# Minibinder variants against ribosome-binding factor A

The target is bacterial ribosome-binding factor A.

Target sequence: MEYKRADRVADVLQRTIAELLYRRVRDPRLTKITITGVKLSDDLRYAKVFYCMTGTVEERDQAAAALDKATPFIRREVGQRVHMKYLPTLTFLYDESFDYGEKIERLLHELRHDE

Starting binder: GPPPLSFEKIDELKEKHLNSVKNLNDLRDFLKEMNYSDKEVELILTDVKEHYGLKSYGQEFSEEIAFTVKRLVMFFLIQAKKRRAEYLKELAQQ

A model of the two together, with the target as the first chain:
């Protein structure tokens, strides 16, 4: 698979955003977040930032609200660290593929116990 | 059984596979290097094939499916790191 420019920049964004959340964001609602992927549009203007966390529905709702509030800060900090012609808009999305991954883990657990 | 993969090995597998899984055969190669058994690998691949409606193991993923599978690969890597961390915690308590 060839490695598109958008995919290279998305990987840089993923590392940069994860580091910012770890080092610069002090909101306790965001300390449990793991960035799982970034999808950047081909024109490099729109970034979907996928994340997961363990927690209750209330904790996930609080984290989503905190991410929305933190987005302008995170975007500014990204602009200071990643040299880009255009600074993309960031949209944080809960990574529902992790729910599917958890289903797979349950199936594996059942397989191991049935043996 | 063998101990969980080291953090260094997990990082190596991330660099090798995360952006390179473009069909179910690529996913199989990743899962085997993650030390899943043959039965576990086939269970995962069968479920993923049905989940995304793929017709064959060599069918190239659409961009949407490829990105979603990339995040699933990240899930497996995160679980491996979690298992390694628990293993080290248990060793430290002995």
């Amino acid at each position: 698979m060839e490695y598109k420019r958008a995919d290279r920049v998305a990987d840089v964004l993923q590392r940069t955003i994860a580091e910012l959340l770890y080092r610069r964001v002090r909101d306790p609602r965001l300390t449990k977040i793991t960035i799982t992927g970034v999808k950047l549009s081909d024109d490099l203007r729109y970034a979907k930032v996928f994340y997961c966390m363990t927690g209750t529905v209330e904790e996930r709702d609080q984290a989503a609200a905190a991410l929305d509030k933190a987005t302008p800060f995170i975007r500014r900090e990204v602009g200071q660290r990643v040299h880009m012609k255009y600074l993309p808009t960031l949209t944080f999305l809960y990574d529902e593929s992790f729910d599917y991954g958890e289903k797979i883990e349950r199936l594996l657990h059942e397989l191991r116990h049935d043996e | 059984g063998p101990p969980p993969l080291s953090f260094e090995k997990i990082d190596e597998l991330k660099e090798k596979h995360l952006n390179s899984v473009k069909n179910l055969n690529d996913l199989r190669d990743f899962l085997k290097e993650m030390n899943y058994s043959d039965k576990e690998v086939e269970l995962i691949l069968t479920d993923v094939k049905e989940h995304y409606g793929l017709k064959s193991y060599g069918q190239e993923f659409s961009e949407e499916i490829a990105f979603t599978v990339k995040r699933l690969v990240m899930f497996f890597l995160i679980q491996a790191k979690k298992r390694r961390a628990e293993y080290l915690k248990e060793l430290a308590q002995q």

All structures and binding effects here are model predictions, and experiments might show something different.

## The loop at target D95

The first variant makes the binder replacements K22R and R71S, and predicted affinity stays about the same. R71, in binder helix 4, lies against target F50 and forms a salt bridge with target D95. Serine gives up both but hydrogen-bonds to D95, which may compensate. The binder's loop residue K22 only grazes target M1, and arginine finds no lasting partner. The starting design remains the current lead.

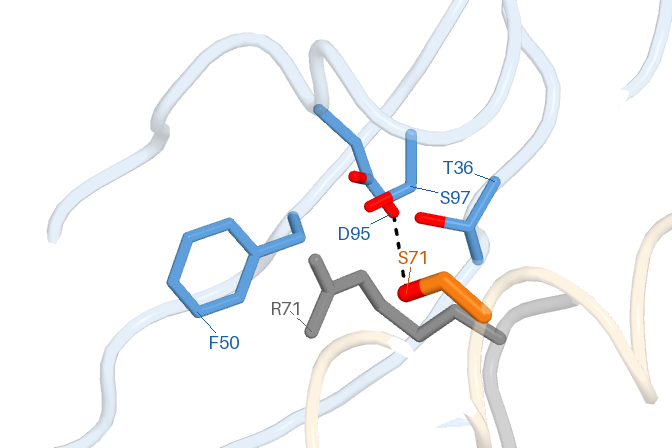
R71S near target T36, F50, D95 and S97, with the old side chain gray, the new one orange and target residues blue. Here and below, any dashes link polar atoms that lie close in one sampled model; the description keeps to bonds found in a majority of the models.

## Binder helix 3 at target L108 and R112

With E40V and L43I, predicted affinity falls. Both sit in binder helix 3. E40 rests against target L108 and pairs with target R112, whereas valine keeps only the nonpolar contact. Isoleucine at 43 still reaches target L111 but loses L107, and the binder's Y36 leaves target L108. Either the missing charge or the thinner leucine packing could be responsible.

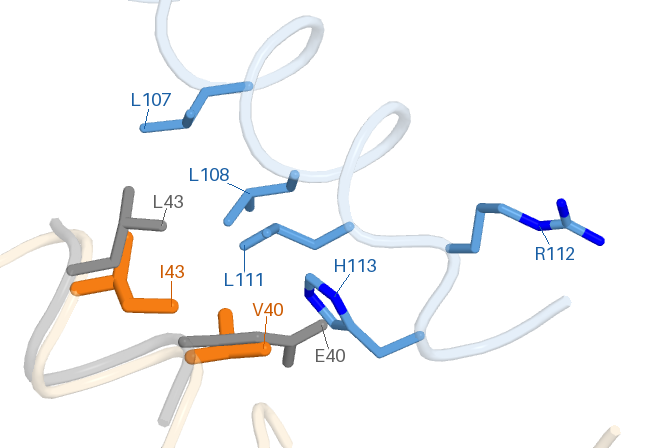
L43I and E40V beside target L107, L108, L111, R112 and H113.

Pairing E40Y with F76R makes the modelled interaction weaker. Tyrosine moves onto target L111 and cannot replace the salt bridge to target R112. In binder helix 4, F76 covers target I104, while arginine turns to target E105 and L108. Its new salt bridge with E105 apparently does not repay the losses, which include binder L72 leaving I104.

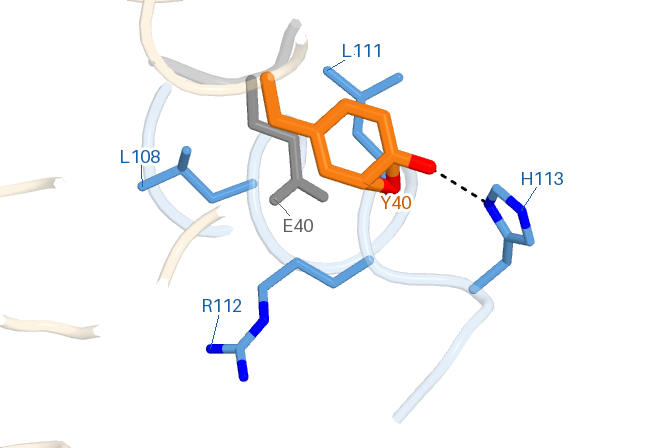
E40Y with target L108, L111, R112 and H113.

E40P together with I44K is strongly disfavored by the calculation. The binder cannot be placed reliably, so its new contacts are unknown. Proline removes the partner of target R112 and tends to disrupt a helix. Lysine puts a charge where I44 meets the greasy target residues I104 and L108. Either is a plausible cause.

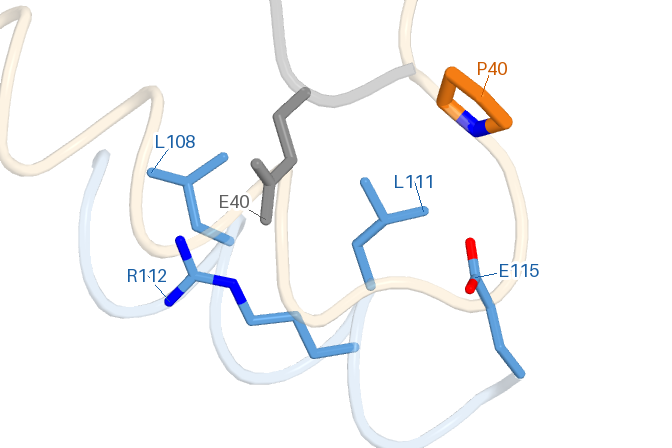
E40P, with the variant overlaid on the earlier design's pose, near target L108, L111, R112 and E115.

## Target Y100 and the strands

The next variant combines H51R, T68E and L77Y, and predicted affinity rises. Arginine at 51, in binder helix 3, leans on target Y100 as histidine does. In helix 4, T68 only brushes target S97, and neither E68 nor Y77 has a persistent target contact. Elsewhere, binder E63 gains a salt bridge to target K39 and binder Q79 meets target E105. These indirect gains may help, but no single replacement can be credited. This variant becomes the current lead.

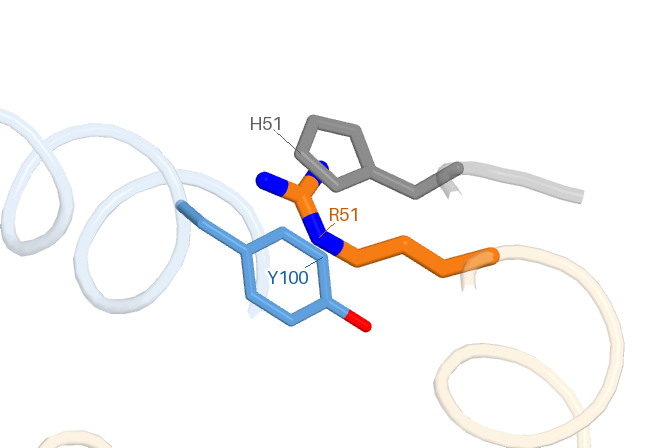
H51R next to target Y100.

When E63A and F67M go in, predicted affinity decreases. Both are in binder helix 4. E63 bridges to target K4 and K39, and the F67 ring lies across target strand residues G37, V38, K39 and F50. Neither alanine nor methionine holds on to the target. Removing the acid ends a like-charge approach to target D7, but that seems small beside the lost ion pairs and ring packing.

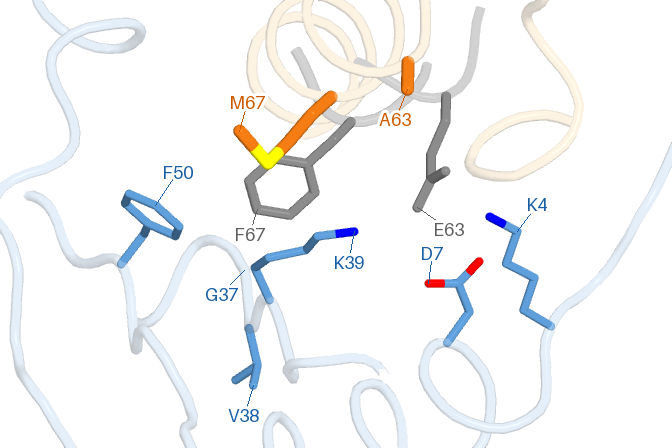
F67M and E63A with target K4, D7, G37, V38, K39 and F50.

For E40F with R51S, the modelled interaction gets much weaker. No dependable binding arrangement emerges. Phenylalanine might suit the target leucines near binder position 40, but it cannot pair with target R112, and serine is probably too short to cover target Y100 as R51 does. Both ends of the helix 3 contact change together, so their effects cannot be separated.

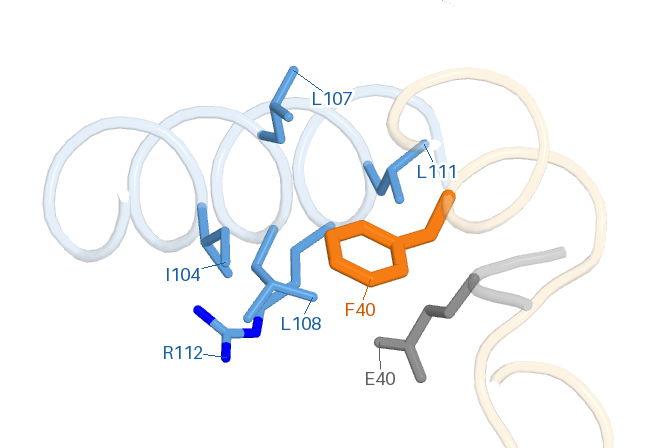
E40F near target I104, L107, L108, L111 and R112.

## Polar contacts around the interface

The binder replacements K39Q, M74K and Q79Y lower predicted affinity sharply. Binder K39, in helix 3, loses its salt bridge to target E115, leaving a glutamine that just skims target L111. In helix 4, lysine at 74 keeps methionine's contact with target T36 and adds a hydrogen bond to its backbone, while Y79 stays against target E105. Confining a charge against the strand may cost more than that bond returns. Binder N19 also loses its hydrogen bond to target D11.

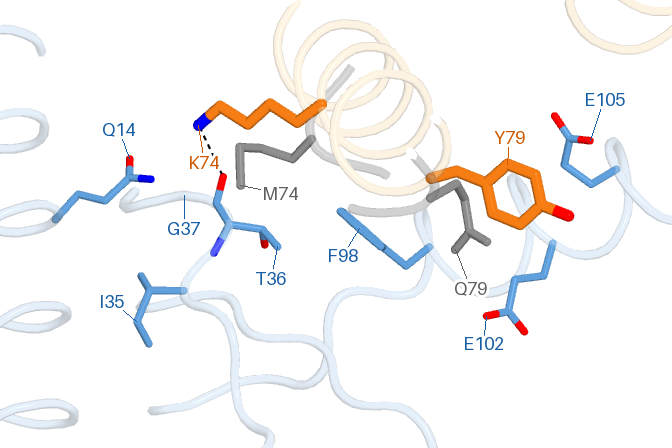
M74K and Q79Y among target Q14, I35, T36, G37, F98, E102 and E105.

S20N and R51K leave predicted affinity essentially unchanged. The binder's loop position 20 has no regular target partner in either form. Lysine at 51 lies on target Y100 as arginine does, suggesting that either long, basic side chain can serve against the ring. The current lead is kept.

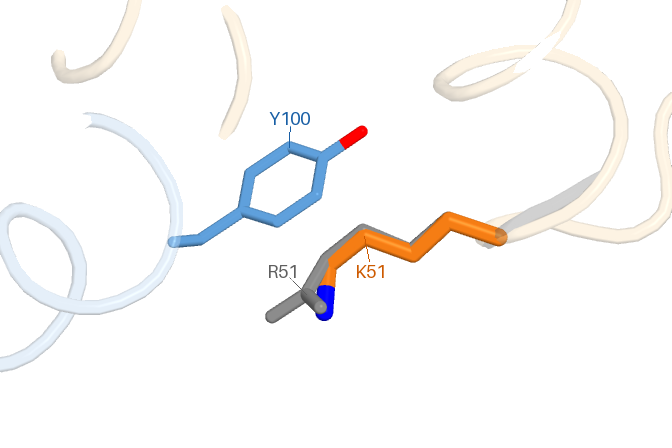
R51K beside target Y100.

A variant with L18F, N35K and E63D is neither favored nor disfavored by the calculation. In binder helix 1, phenylalanine at 18 makes only glancing contact with target D11 and Q14, and loop position 35 stays off the target. The shorter acid at 63 keeps the bridge to target K4, loses target K39 and no longer crowds target D7, possibly an even trade. Binder K39 also releases target E115, so that pair looks dispensable. The current lead stands.

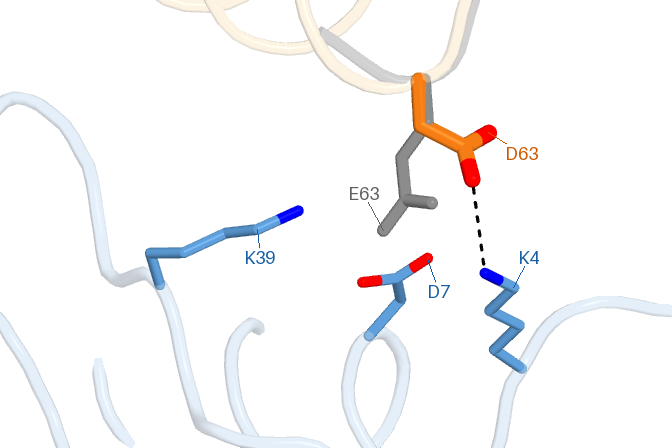
E63D with target K4, D7 and K39.

## Aromatic residues facing the strands and helix

After R51Y and F67M, the modelled interaction gets weaker. Tyrosine at 51 preserves the contact with target Y100. Methionine at 67 merely grazes target K39, abandoning the strand surface that phenylalanine covers, and binder E63 loses target K4. F67M has now lost this packing alongside different partners, which suggests that a flexible chain substitutes poorly for the flat ring.

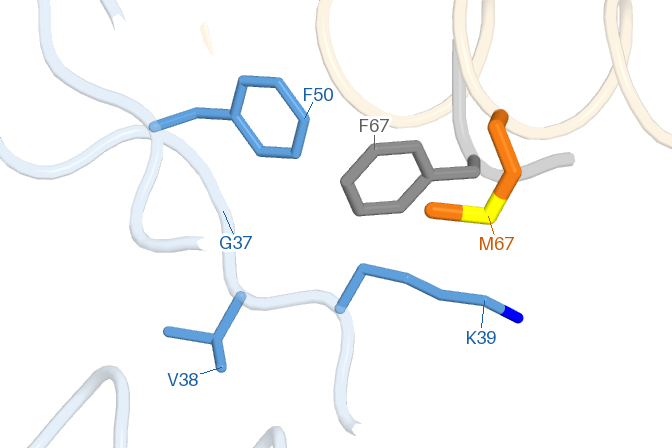
F67M near target G37, V38, K39 and F50.

N19M, F67Y and F75I together decrease predicted affinity. Methionine in the binder's loop touches target D11 but cannot keep asparagine's hydrogen bond. Tyrosine at 67 retains the strand contacts apart from target G37. F75, in binder helix 4, spans target F98, G101, E102 and E105, while isoleucine reaches only S97 and F98. A ring can lie close over a helical glycine, so losing that fit may matter, although F75I is not tested alone.

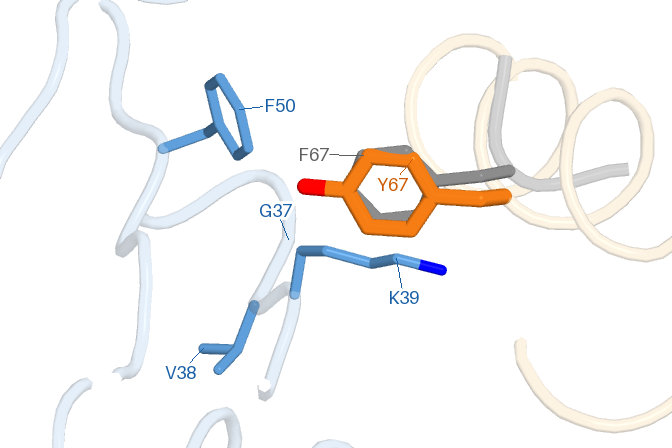
F67Y against target G37, V38, K39 and F50.

## Along the target helix from Y100 to R112

With the binder replacements K39W, I44L and L72Y, predicted affinity falls steeply. Tryptophan trades the salt bridge to target E115 for contact with target L111 and R112. L44 still meets target I104 and L108, and Y72, in helix 4, still meets target Y100. However, binder L43 loses target L107 and L111, and binder D47 loses target K103. The added bulk may be pushing helix 3 out of position.

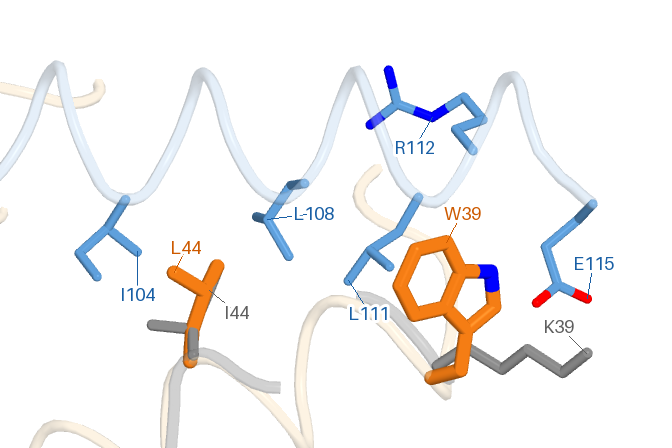
K39W and I44L with target I104, L108, L111, R112 and E115.

Introducing D47K and V48I in binder helix 3 makes the modelled interaction stronger. D47 hydrogen-bonds to target Y100, touches Y100 and I104, and pairs with target K103. Lysine gives up the ion pair, makes a backbone hydrogen bond with Y100 and rests on target L107. Isoleucine at 48 only lightly touches Y100 and I104, where valine sits against Y100. Lysine's long hydrocarbon stem may suit this nonpolar face better than a short acid, but binder L43 and I44 also shed contacts, so the explanation is incomplete. The variant takes over as the current lead.

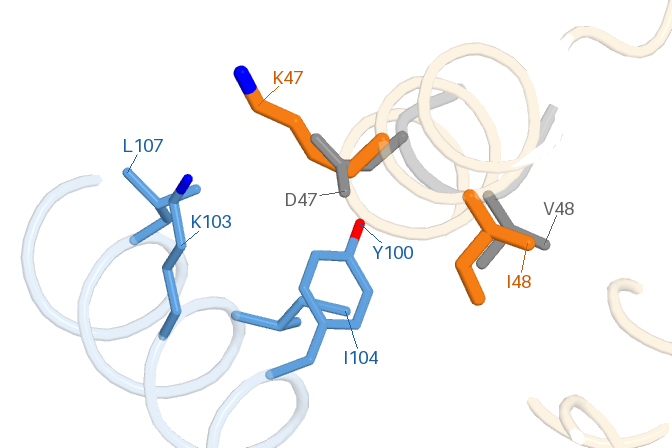
D47K and V48I beside target Y100, K103, I104 and L107.

K14Y plus R51K is favored by the calculation. Position 14, in binder helix 1, has no sustained target contact before or after, and K51 keeps arginine's place on target Y100. Binder N19 regains a hydrogen bond to target Y3. R51K made no evident difference alongside S20N, so an indirect effect of Y14 or the changed neighbors at 47 and 48 may be involved. Both replacements carry forward into the current lead.

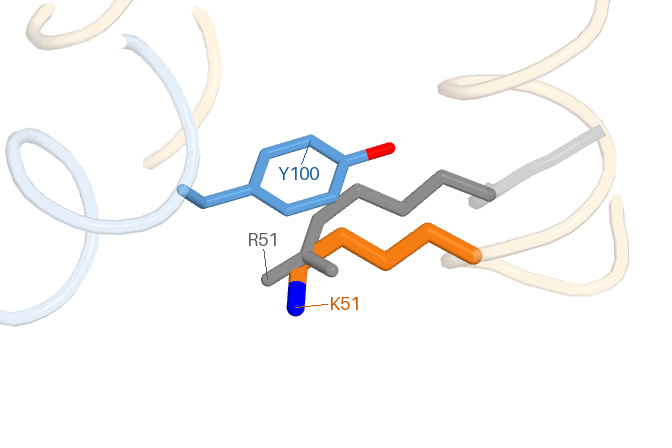
R51K alongside target Y100.

Combining E40V with L72V brings a large decrease in predicted affinity. The model finds no trustworthy placement for the binder. Valine at 40 again removes the charge that pairs with target R112. At 72 it shortens a leucine that reaches target S97 and Y100. Weakening the hold of both binder helices at once could explain the size of the drop.

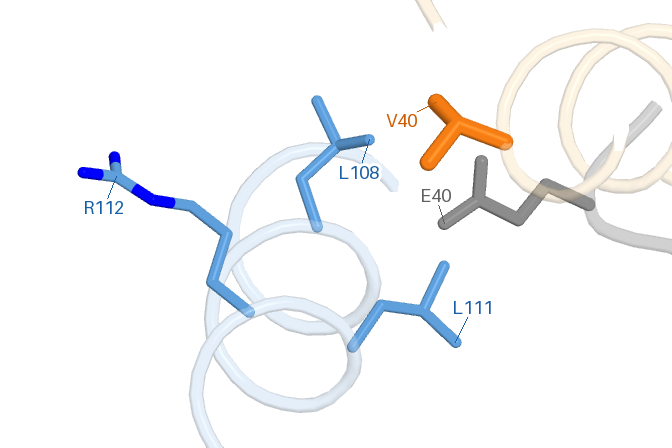
E40V near target L108, L111 and R112.

The variant carrying I48V, F75M and R83K is heavily disfavored by the calculation. V48 keeps only a faint touch on target Y100. Methionine at 75 retains target F98, G101 and E105 but loses E102, while binder L72 leaves target S97 and binder F76 leaves target I104. Lysine at 83, like arginine, sits near the positive target R112. These modest changes do not fully explain so large a loss, though helix 4 may seat less well without the F75 ring.

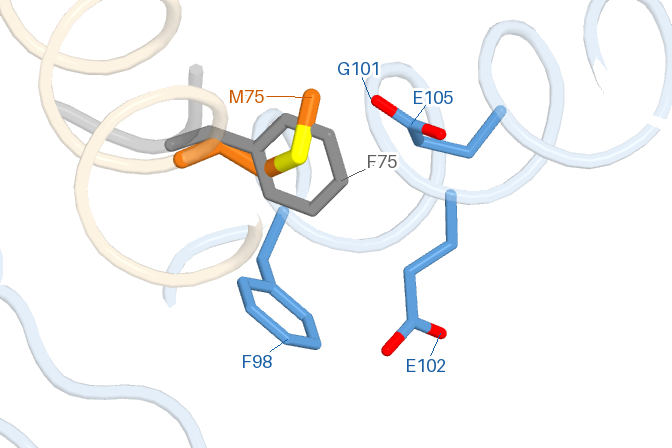
F75M with target F98, G101, E102 and E105.

## Contacts at target I104, D11 and the strands

Predicted affinity falls with I44L and K70R. Leucine at 44 keeps target L108 and adds target I104, and arginine at 70, in binder helix 4, preserves the salt bridge to target D11. Yet binder F76 loses I104 and binder N19 loses its hydrogen bond to D11. Each replacement may displace a neighbor from a shared partner, and new hydrogen bonds to target E105 do not appear to make up for it.

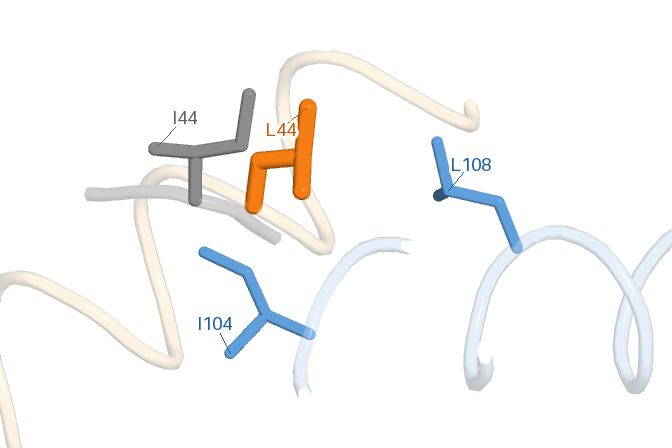
I44L next to target I104 and L108.

I48L with F67N makes the modelled interaction far weaker. Leucine at 48 settles against target Y100, but the small, polar asparagine holds none of the strand contacts of F67. Binder E63 also loses target K4 and K39, and binder N19 loses its hydrogen bond to target Y3. This side of the interface seems to loosen when the ring is removed.

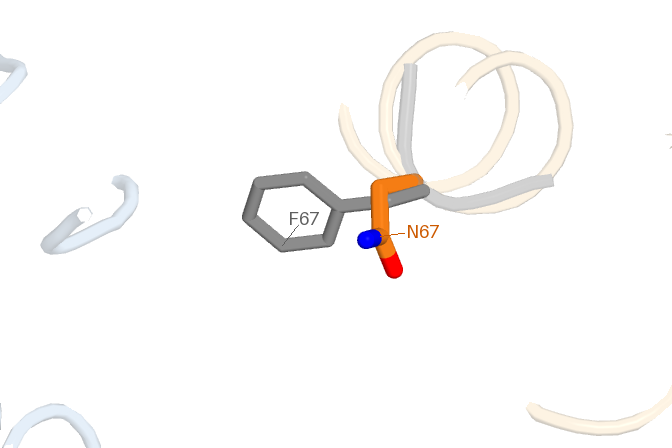
F67N, with the earlier binder overlaid on the variant's pose and no target residues drawn.

## What the target wants from a binder

The best design overall carries K14Y, D47K, V48I, H51K, T68E and L77Y. Its predicted affinity is far higher than that of the start, and its interface is modelled with confidence.

Final binder: GPPPLSFEKIDELYEKHLNSVKNLNDLRDFLKEMNYSDKEVELILTKIKEKYGLKSYGQEFSEEIAFEVKRLVMFFYIQAKKRRAEYLKELAQQ

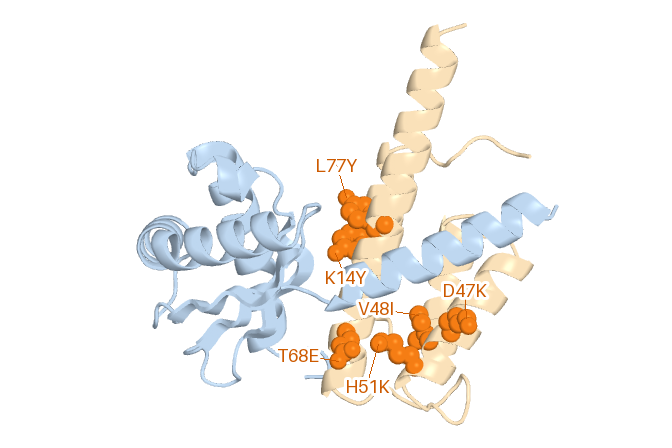
The whole final complex, with the target pale blue, the binder pale orange and side chains that differ from the start shown as orange spheres.

The predictions favor a binder that covers both the target's strands and its helical stretch from S97 to R112. Because replacements always come in groups, each preference is an inference. Binder helix 4 does best with phenylalanine at 67, across target G37 to K39 and F50, and at 75, over target F98, G101, E102 and E105. Nonpolar L72, M74, F76 and I78 fill in around them, against target Y100, T36, I104 and F98.

In binder helix 3, the predictions favor glutamate at 40, which both touches target L108 and pairs with target R112. They also favor L43 and I44 against the target leucines, lysine at 47 together with isoleucine at 48, and a long, basic side chain at 51 on target Y100.

The favored polar contacts are an acid at binder 63 for target K4, K70 and N19 for target D11, and R71 for target D95, where serine also seems tolerated. The salt bridges to target K103 and E115 are absent from the best design and appear optional.

The calculations argue against removing the acid at 40, replacing either key phenylalanine, putting lysine at 44 or 74, or changing the size of L72. They also disfavor variants in which a new contact comes at the expense of a neighbor's packing.